# Reshaping a minibinder for a zinc-ribbon containing protein

Our target is a zinc-ribbon containing domain-containing protein from Gammaproteobacteria.

Target sequence: MPVHGTVEAVMDTLEGAKEVAKVIRQSGYLLEKSDLKRVLADLTASVSEAKMELTLLQDVIEEKDAELIRMHEAIVYRGNLKRRGDGYYKTLDGRPFGQPYCSYCWEKDSHLFHLHNKILSRDTRVCPHCKNEYQAVRTPFLDAVNVA

Starting minibinder: MREDFERLYRRIRRVLGLFDELEREIREIDRRDPDEVARRFIRLLTEAIAIVREVARRVARYIQ

Here is the predicted structure of the unmutated complex.
């Protein structure tokens, strides 16, 4: 469901209802009670429509919140990351191994990006996302640990 | 991030409460001065519009 369209519908309905209320205030002394009741019935229908649309929006927001929580938990539990030097590593039996992840992206936004060798350089690794550079000696590729 | 969603949920619940107040005002119109009812409607709708606008800005940051 497009959240942008739902918000616009609620805003349009509320602005329309506000304009009707302004007319009642400006002309309330001139309206007969039967006309006032009809205008207020229309206003009630507008408010009920806006209420229904906002409830649908709340459901969409709750679904997105739950999705983000599930994604964040999956990254944290599956990765079991450990910082060593300037990089983060997956662990095997509590020991870091493999290709380093960018520490800046992980610490700032919990994003996982592997560091790669900078083109034509053996002593520099670069993050493909944030473009930060790291010394290779501070971000070594770690060998897998043999399992006893 | 959880705190941001809790604030968003509170804002939405506040707007829904304002809608309930508007519906109550309409049910009591026969007992009220029309100018008083109109003033209350304008005040409540102005607050609701401001909150919905804030909700829109917050949602846009999470969905982009």
């Amino acid at each position: 469901m497009p959240v942008h369209g739902t918000v616009e519908a609620v805003m349009d309905t509320l602005e329309g209802a506000k304009e009707v209320a302004k007319v009642i205030r400006q002309s309330g002394y001139l309206l007969e009670k039967s006309d006032l009741k009809r205008v207020l019935a229309d206003l009630t229908a507008s408010v009920s429509e806006a209420k229904m649309e906002l409830t649908l929006l709340q459901d969409v927001i709750e679904e997105k919140d739950a999705e983000l929580i599930r994604m964040h938990e999956a990254i944290v539990y599956r990765g079991n990351l450990k910082r060593r030097g300037d990089g983060y590593y997956k662990t095997l039996d509590g020991r870091p191994f493999g290709q380093p992840y960018c520490s800046y992206c992980w610490e700032k936004d919990s994003h996982l990006f592997h560091l790669h060798n900078k083109i034509l350089s053996r002593d520099t690794r670069v993050c493909p996302h944030c473009k930060n550079e790291y010394q290779a000696v501070r971000t070594p590729f770690l060998d897998a640990v043999n399992v006893a | 991030m959880r705190e941001d969603f809790e604030r968003l949920y509170r804002r939405i619940r506040r707007v829904l409460g304002l809608f309930d107040e508007l519906e109550r005002e309409i049910r009591e119109i026969d007992r009220r001065d029309p100018d008083e009812v109109a003033r209350r409607f304008i005040r409540l709708l102005t607050e609701a519009i401001a909150i919905v606008r804030e909700v829109a800005r917050r949602v846009a940051r999470y969905i982009q």

Every structure and every effect on binding here is computed, not measured.

## Trial 1: V15L

We begin on the binder's first helix, where V15 rests against target L54. With leucine there, predicted binding is about the same, so we keep valine. The longer side chain finds no lasting contact, which suggests this position contributes little.

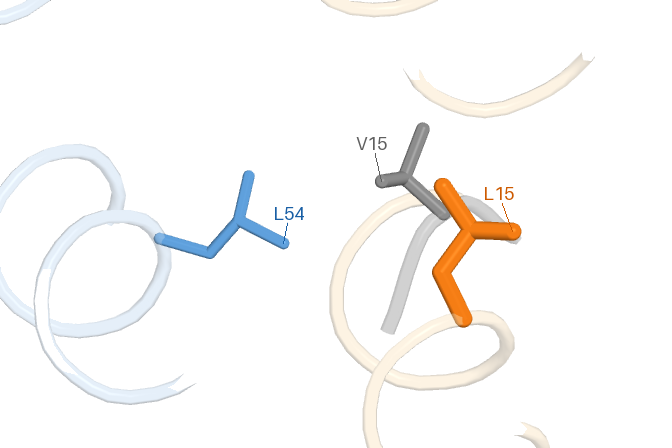
V15L beside target L54, with the old side chain gray, the new one orange and the target residue blue. Each close-up shows one of several predicted models, with close polar atoms joined by dashes; the description keeps to bonds found in a majority of the models.

## Trial 2: L8R, R14E, R53E

Now three substitutions together. On the first helix, L8 grazes target I61 and R14 has no steady partner. On the second, R53 forms a salt bridge with target E15.

The variant comes out far ahead in the prediction and becomes the working design. R8 pairs with target D65, while E53 pairs with target K18 and lies against M11. Binder E14 stays free. The new salt bridges plausibly help, but we cannot credit any single substitution.

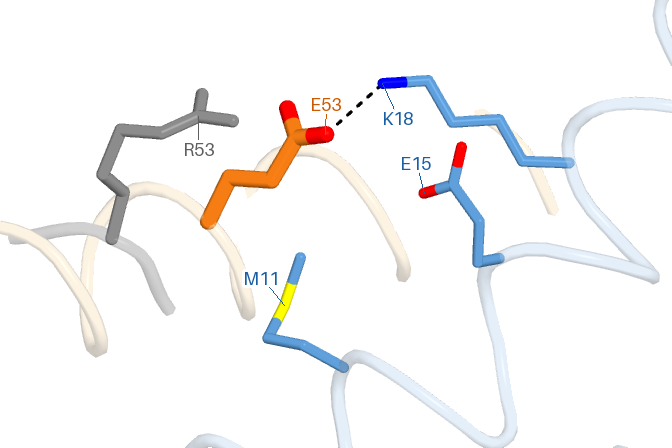
R53E with target M11, E15 and K18.

## Trial 3: P34I, F41L, Y62W

Along the second helix, P34 touches target K33, F41 covers target L40 and L43, and Y62 meets target L68. The predicted effect of replacing all three is strongly negative, and we drop them. No reliable bound arrangement emerges, so contacts cannot tell us which is responsible.

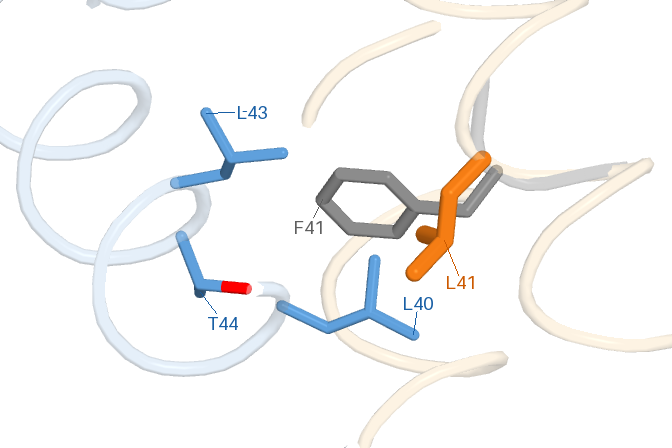
F41L laid onto the earlier design's pose, with target L40, L43 and T44.

## Trial 4: E23W

Binder E23 hydrogen-bonds to target S48 and forms a salt bridge with K51. What happens with tryptophan? The variant is predicted to bind far more weakly, so glutamate stays. Its placement is uncertain, but a bulky neutral ring presumably cannot replace both polar interactions.

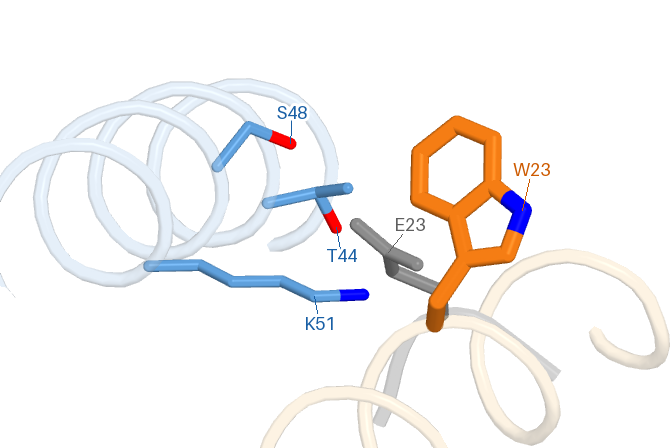
E23W with target T44, S48 and K51.

## Trial 5: A38R

Here arginine replaces the binder's small A38, which nestles against target Y29 and L36. This falls far behind in the prediction and is set aside. We have no trustworthy model of the complex, though a long, charged side chain may simply lack room.

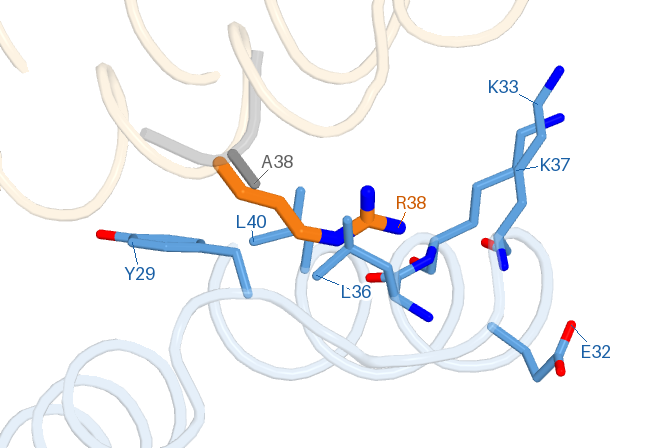
A38R laid onto the earlier design's pose, with target Y29, L36 and neighbours.

## Trial 6: I12V

Binder I12 lies against target L54 and Q58, and valine shortens it by one carbon. The predicted effect is large and negative, so we keep isoleucine. V12 only skims target L54, Q58 and I61, and binder Y9 loses its hydrogen bond to target D65. That carbon apparently matters for a snug fit.

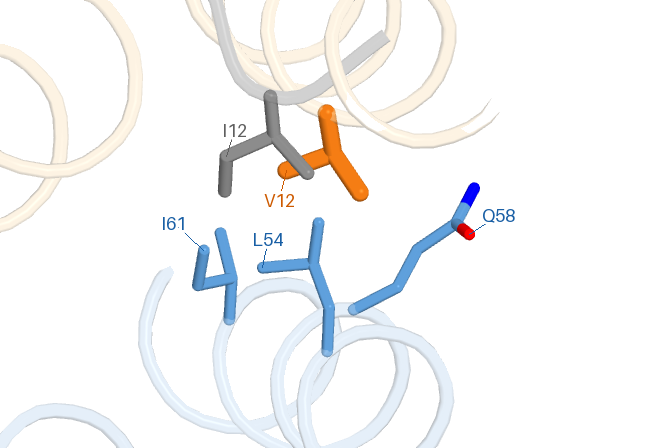
I12V with target L54, Q58 and I61.

## Trial 7: I29L

Late in the first helix, I29 touches target K37. Leucine comes out about level in the prediction and is not carried forward. L29 retains that contact, and both it and binder A38 reach target L40. Notice that extra contacts need not bring a predicted gain.

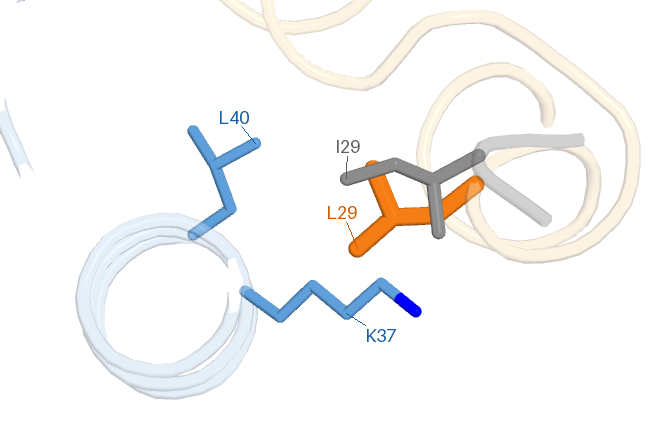
I29L with target K37 and L40.

## Trial 8: P34Y

Now we change P34 alone, where the binder's second helix begins against target K33. With tyrosine, the design is predicted to bind much more weakly, and proline stays. The complex is too uncertain to read. Proline suits the start of a helix, and may position this one in a way larger residues cannot.

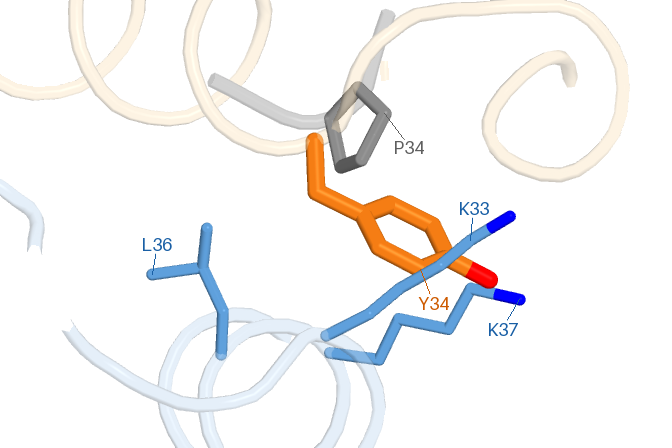
P34Y laid onto the earlier design's pose, with target K33, L36 and K37.

## Trial 9: L16V

Binder L16 leans on target K51 and L54. Valine comes out behind in the prediction, leaving the working design unchanged. Probably too short, it scarcely reaches either partner, and other contacts slip, including binder I12 against target Q58.

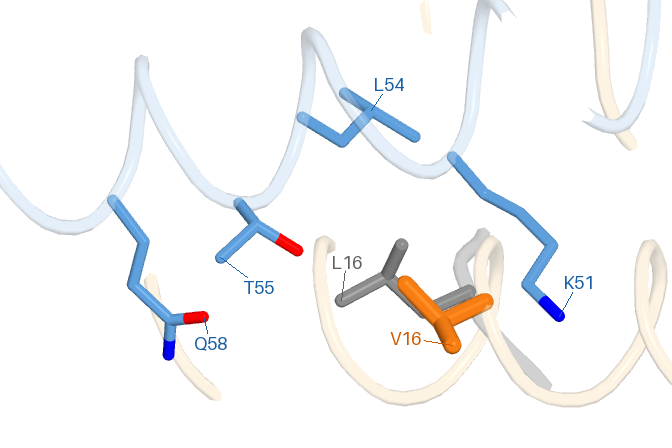
L16V with target K51, L54, T55 and Q58.

## Trial 10: I63L

Near the binder's C-terminus, I63 just brushes target V3. The predicted effect of leucine is positive, and it joins the working design. L63 settles against target V60 and K64, while binder Y62 gains contact with target K64 and a hydrogen bond to D65. Moving the side chain's branch seems to seat this helix end better.

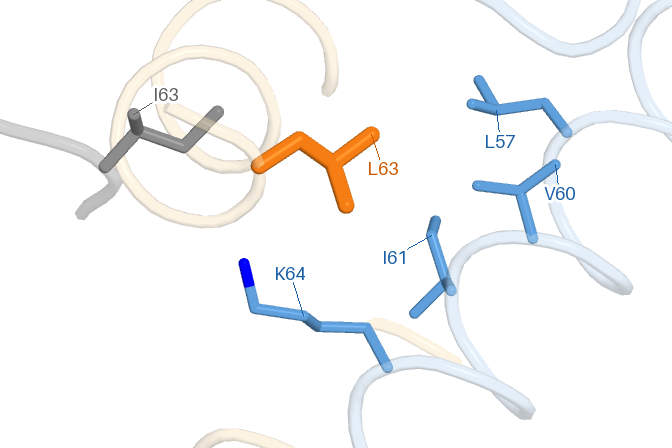
I63L, with the old binder laid onto the new pose, beside target L57, V60, I61 and K64.

## Trial 11: I12L

Let's make the same swap at binder I12, against target L54 and Q58. It comes out far behind in the prediction, so isoleucine remains. L12 keeps both partners, but binder V59, Y62 and L63 lose contact with target I61, K64 and V60, respectively. The altered shape may unsettle the neighbouring helix.

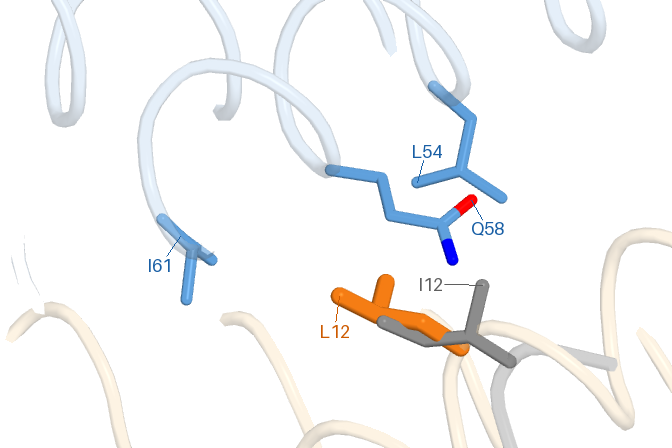
I12L with target L54, Q58 and I61.

## Trial 12: L16F, I42L, Y62H

Binder L16 touches target K51 and L54, and I42 sits among target A21, I24, R25 and Y29. Binder Y62 lies along target K64 and L68 and hydrogen-bonds to D65.

The combination is predicted to bind far more weakly, and we discard it. F16 adds target T55, but L42 loses target I24 and Y29, and H62 merely grazes target L68. Lost packing and hydrogen bonds could both contribute, though this trial cannot apportion blame.

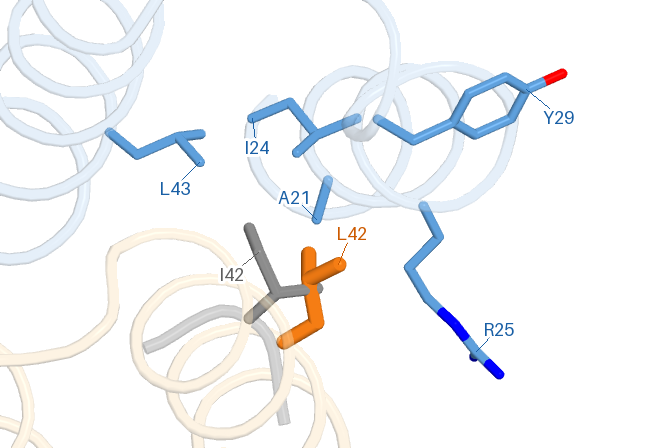
I42L with target A21, I24, R25, Y29 and L43.

## Trial 13: L16F

Take L16F alone, again replacing the leucine against target K51 and L54. The predicted effect is strongly negative, so leucine stays. The ring keeps those partners and adds target T55, yet binder A38 and R39 come away from target Y29, and A38 also leaves L36. This substitution is damaging by itself, perhaps because its bulk shifts the binder.

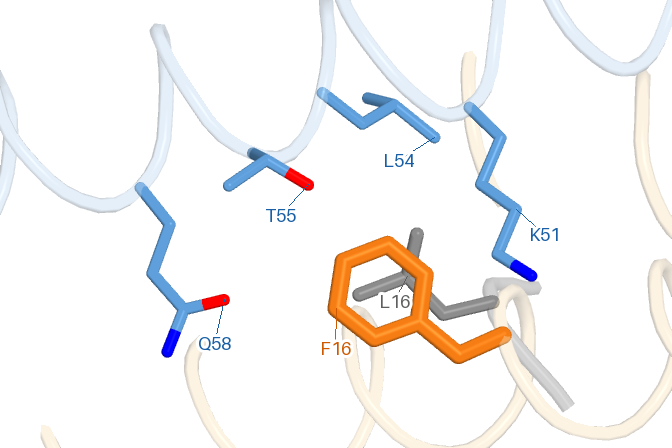
L16F with target K51, L54, T55 and Q58.

## Trial 14: I26F

Farther along the first helix, I26 rests on target L40 and T44. With phenylalanine, the binder is predicted to bind more tightly, giving us a new working design. F26 holds both contacts and extends to target A41, whose small side chain likely leaves room for a ring.

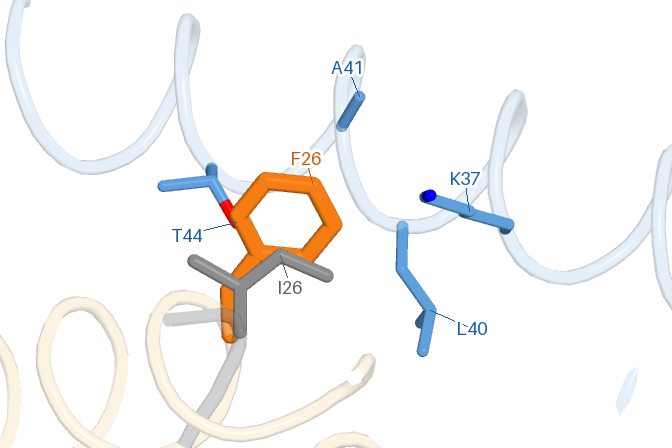
I26F with target K37, L40, A41 and T44.

## Trial 15: A56V

On the second helix, A56 touches target M11. Valine makes no appreciable difference to the prediction, and we retain alanine. V56 reaches target V7 as well, so this hydrophobic patch seems to accept a little more bulk without rewarding it.

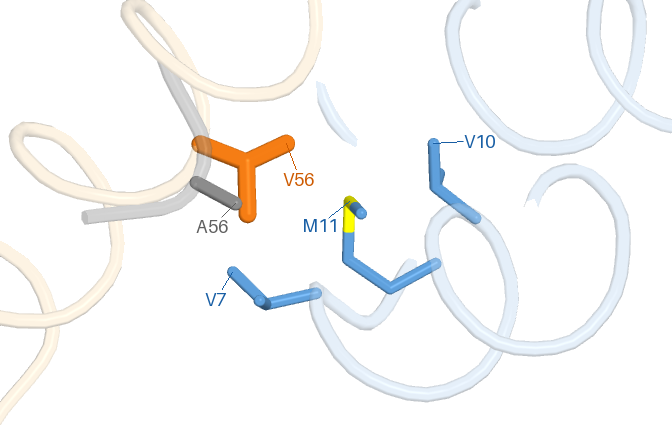
A56V with target V7, V10 and M11.

## Trial 16: E23K, A38F, F41W

Binder E23 bonds with target S48 and K51, A38 adjoins target Y29 and L36, and F41 covers target L40, L43 and T44. Together, the substitutions land far behind in the prediction, and none is kept. With no dependable structure, we can only suspect crowding by the larger rings, or repulsion between binder K23 and target K51.

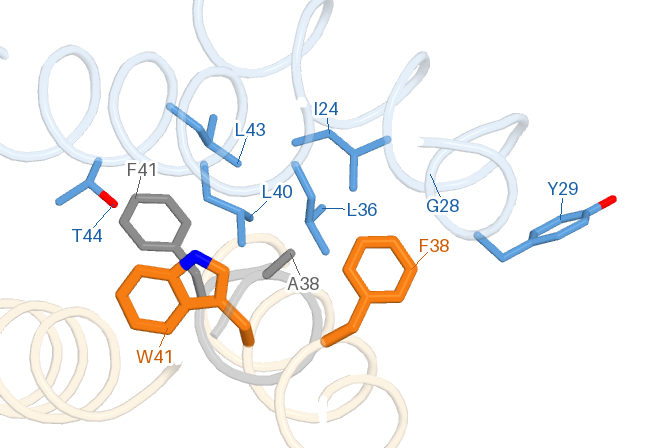
A38F and F41W with target Y29, L36, L40, L43 and neighbours.

## Trial 17: I12T

At binder I12, against target L54 and Q58, we now try the smaller, polar threonine. The predicted effect is negative, and isoleucine stays. T12 keeps both neighbours, but binder Y62 loses its packing against target K64 and D65 and its hydrogen bond to the D65 backbone. Taken with valine and leucine, this suggests that isoleucine's exact shape matters.

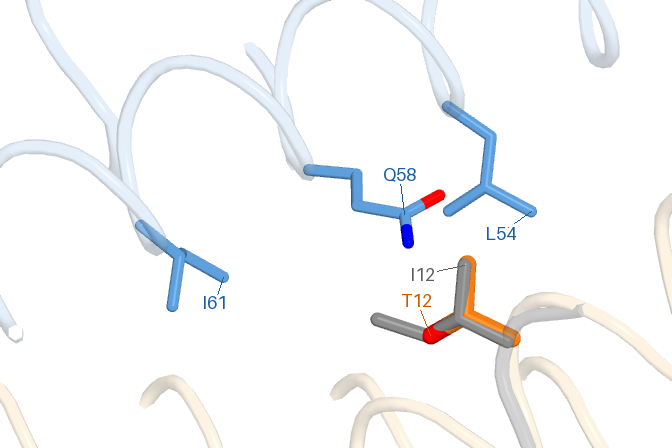
I12T with target L54, Q58 and I61.

## Trial 18: E23D, L45W, A56L

Binder E23 engages target S48 and K51, L45 touches target L43, and A56 meets target M11. This variant is predicted to bind much more weakly, so the working design stands.

W45 spreads across target A17, K18, A21 and L43, hydrogen-bonding to S46 and the L43 backbone. L56 adds target V7, V10 and L54. But D23 loses both polar partners, and binder I12 and L16 come off target L54. Aspartate may be too short, or the larger residues may displace existing packing.

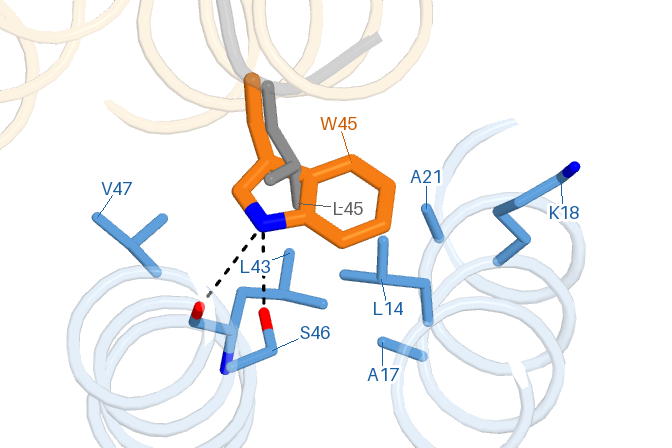
L45W with target A17, K18, A21, L43, S46 and neighbours.

## What this target wants from a binder

The best design carries L8R, R14E, I26F, R53E and I63L. It comes out far ahead of the start in the prediction, with a confidently modelled interface.

Final sequence: MREDFERRYRRIREVLGLFDELEREFREIDRRDPDEVARRFIRLLTEAIAIVEEVARRVARYLQ

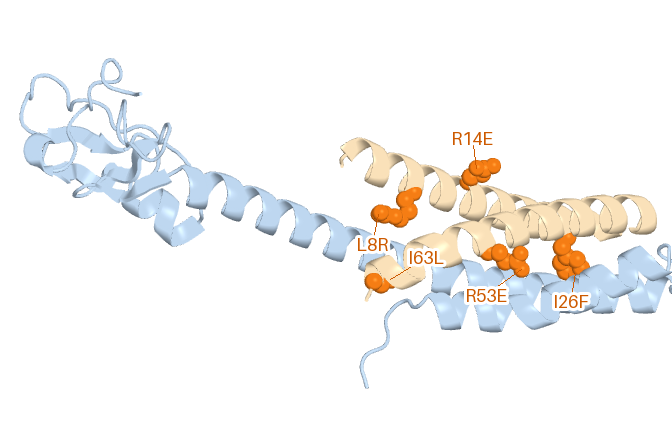
The final complex, with the target pale blue, the binder pale orange and side chains that differ from the start as orange spheres.

So what do we take away? The predictions favor closely fitted hydrophobic side chains: isoleucine at binder position 12 and leucine at 16 against target L54, phenylalanine at 26 over target L40 and A41, and leucine at 63 beside target V60 and K64. Binder F19, F41, I42 and Y62 also line the modelled interface, though none is tested alone.

Around that packing, the predictions favor complementary charges, most clearly binder E23 facing target S48 and K51. Binder R8 opposite target D65 and binder E53 opposite target K18 have support only as part of a combined change.

They argue against bulky replacements for binder P34 and A38, giving up glutamate at 23, and even conservative substitutions at 12 and 16. Above all, they favor added contact that leaves the rest of the interface in place.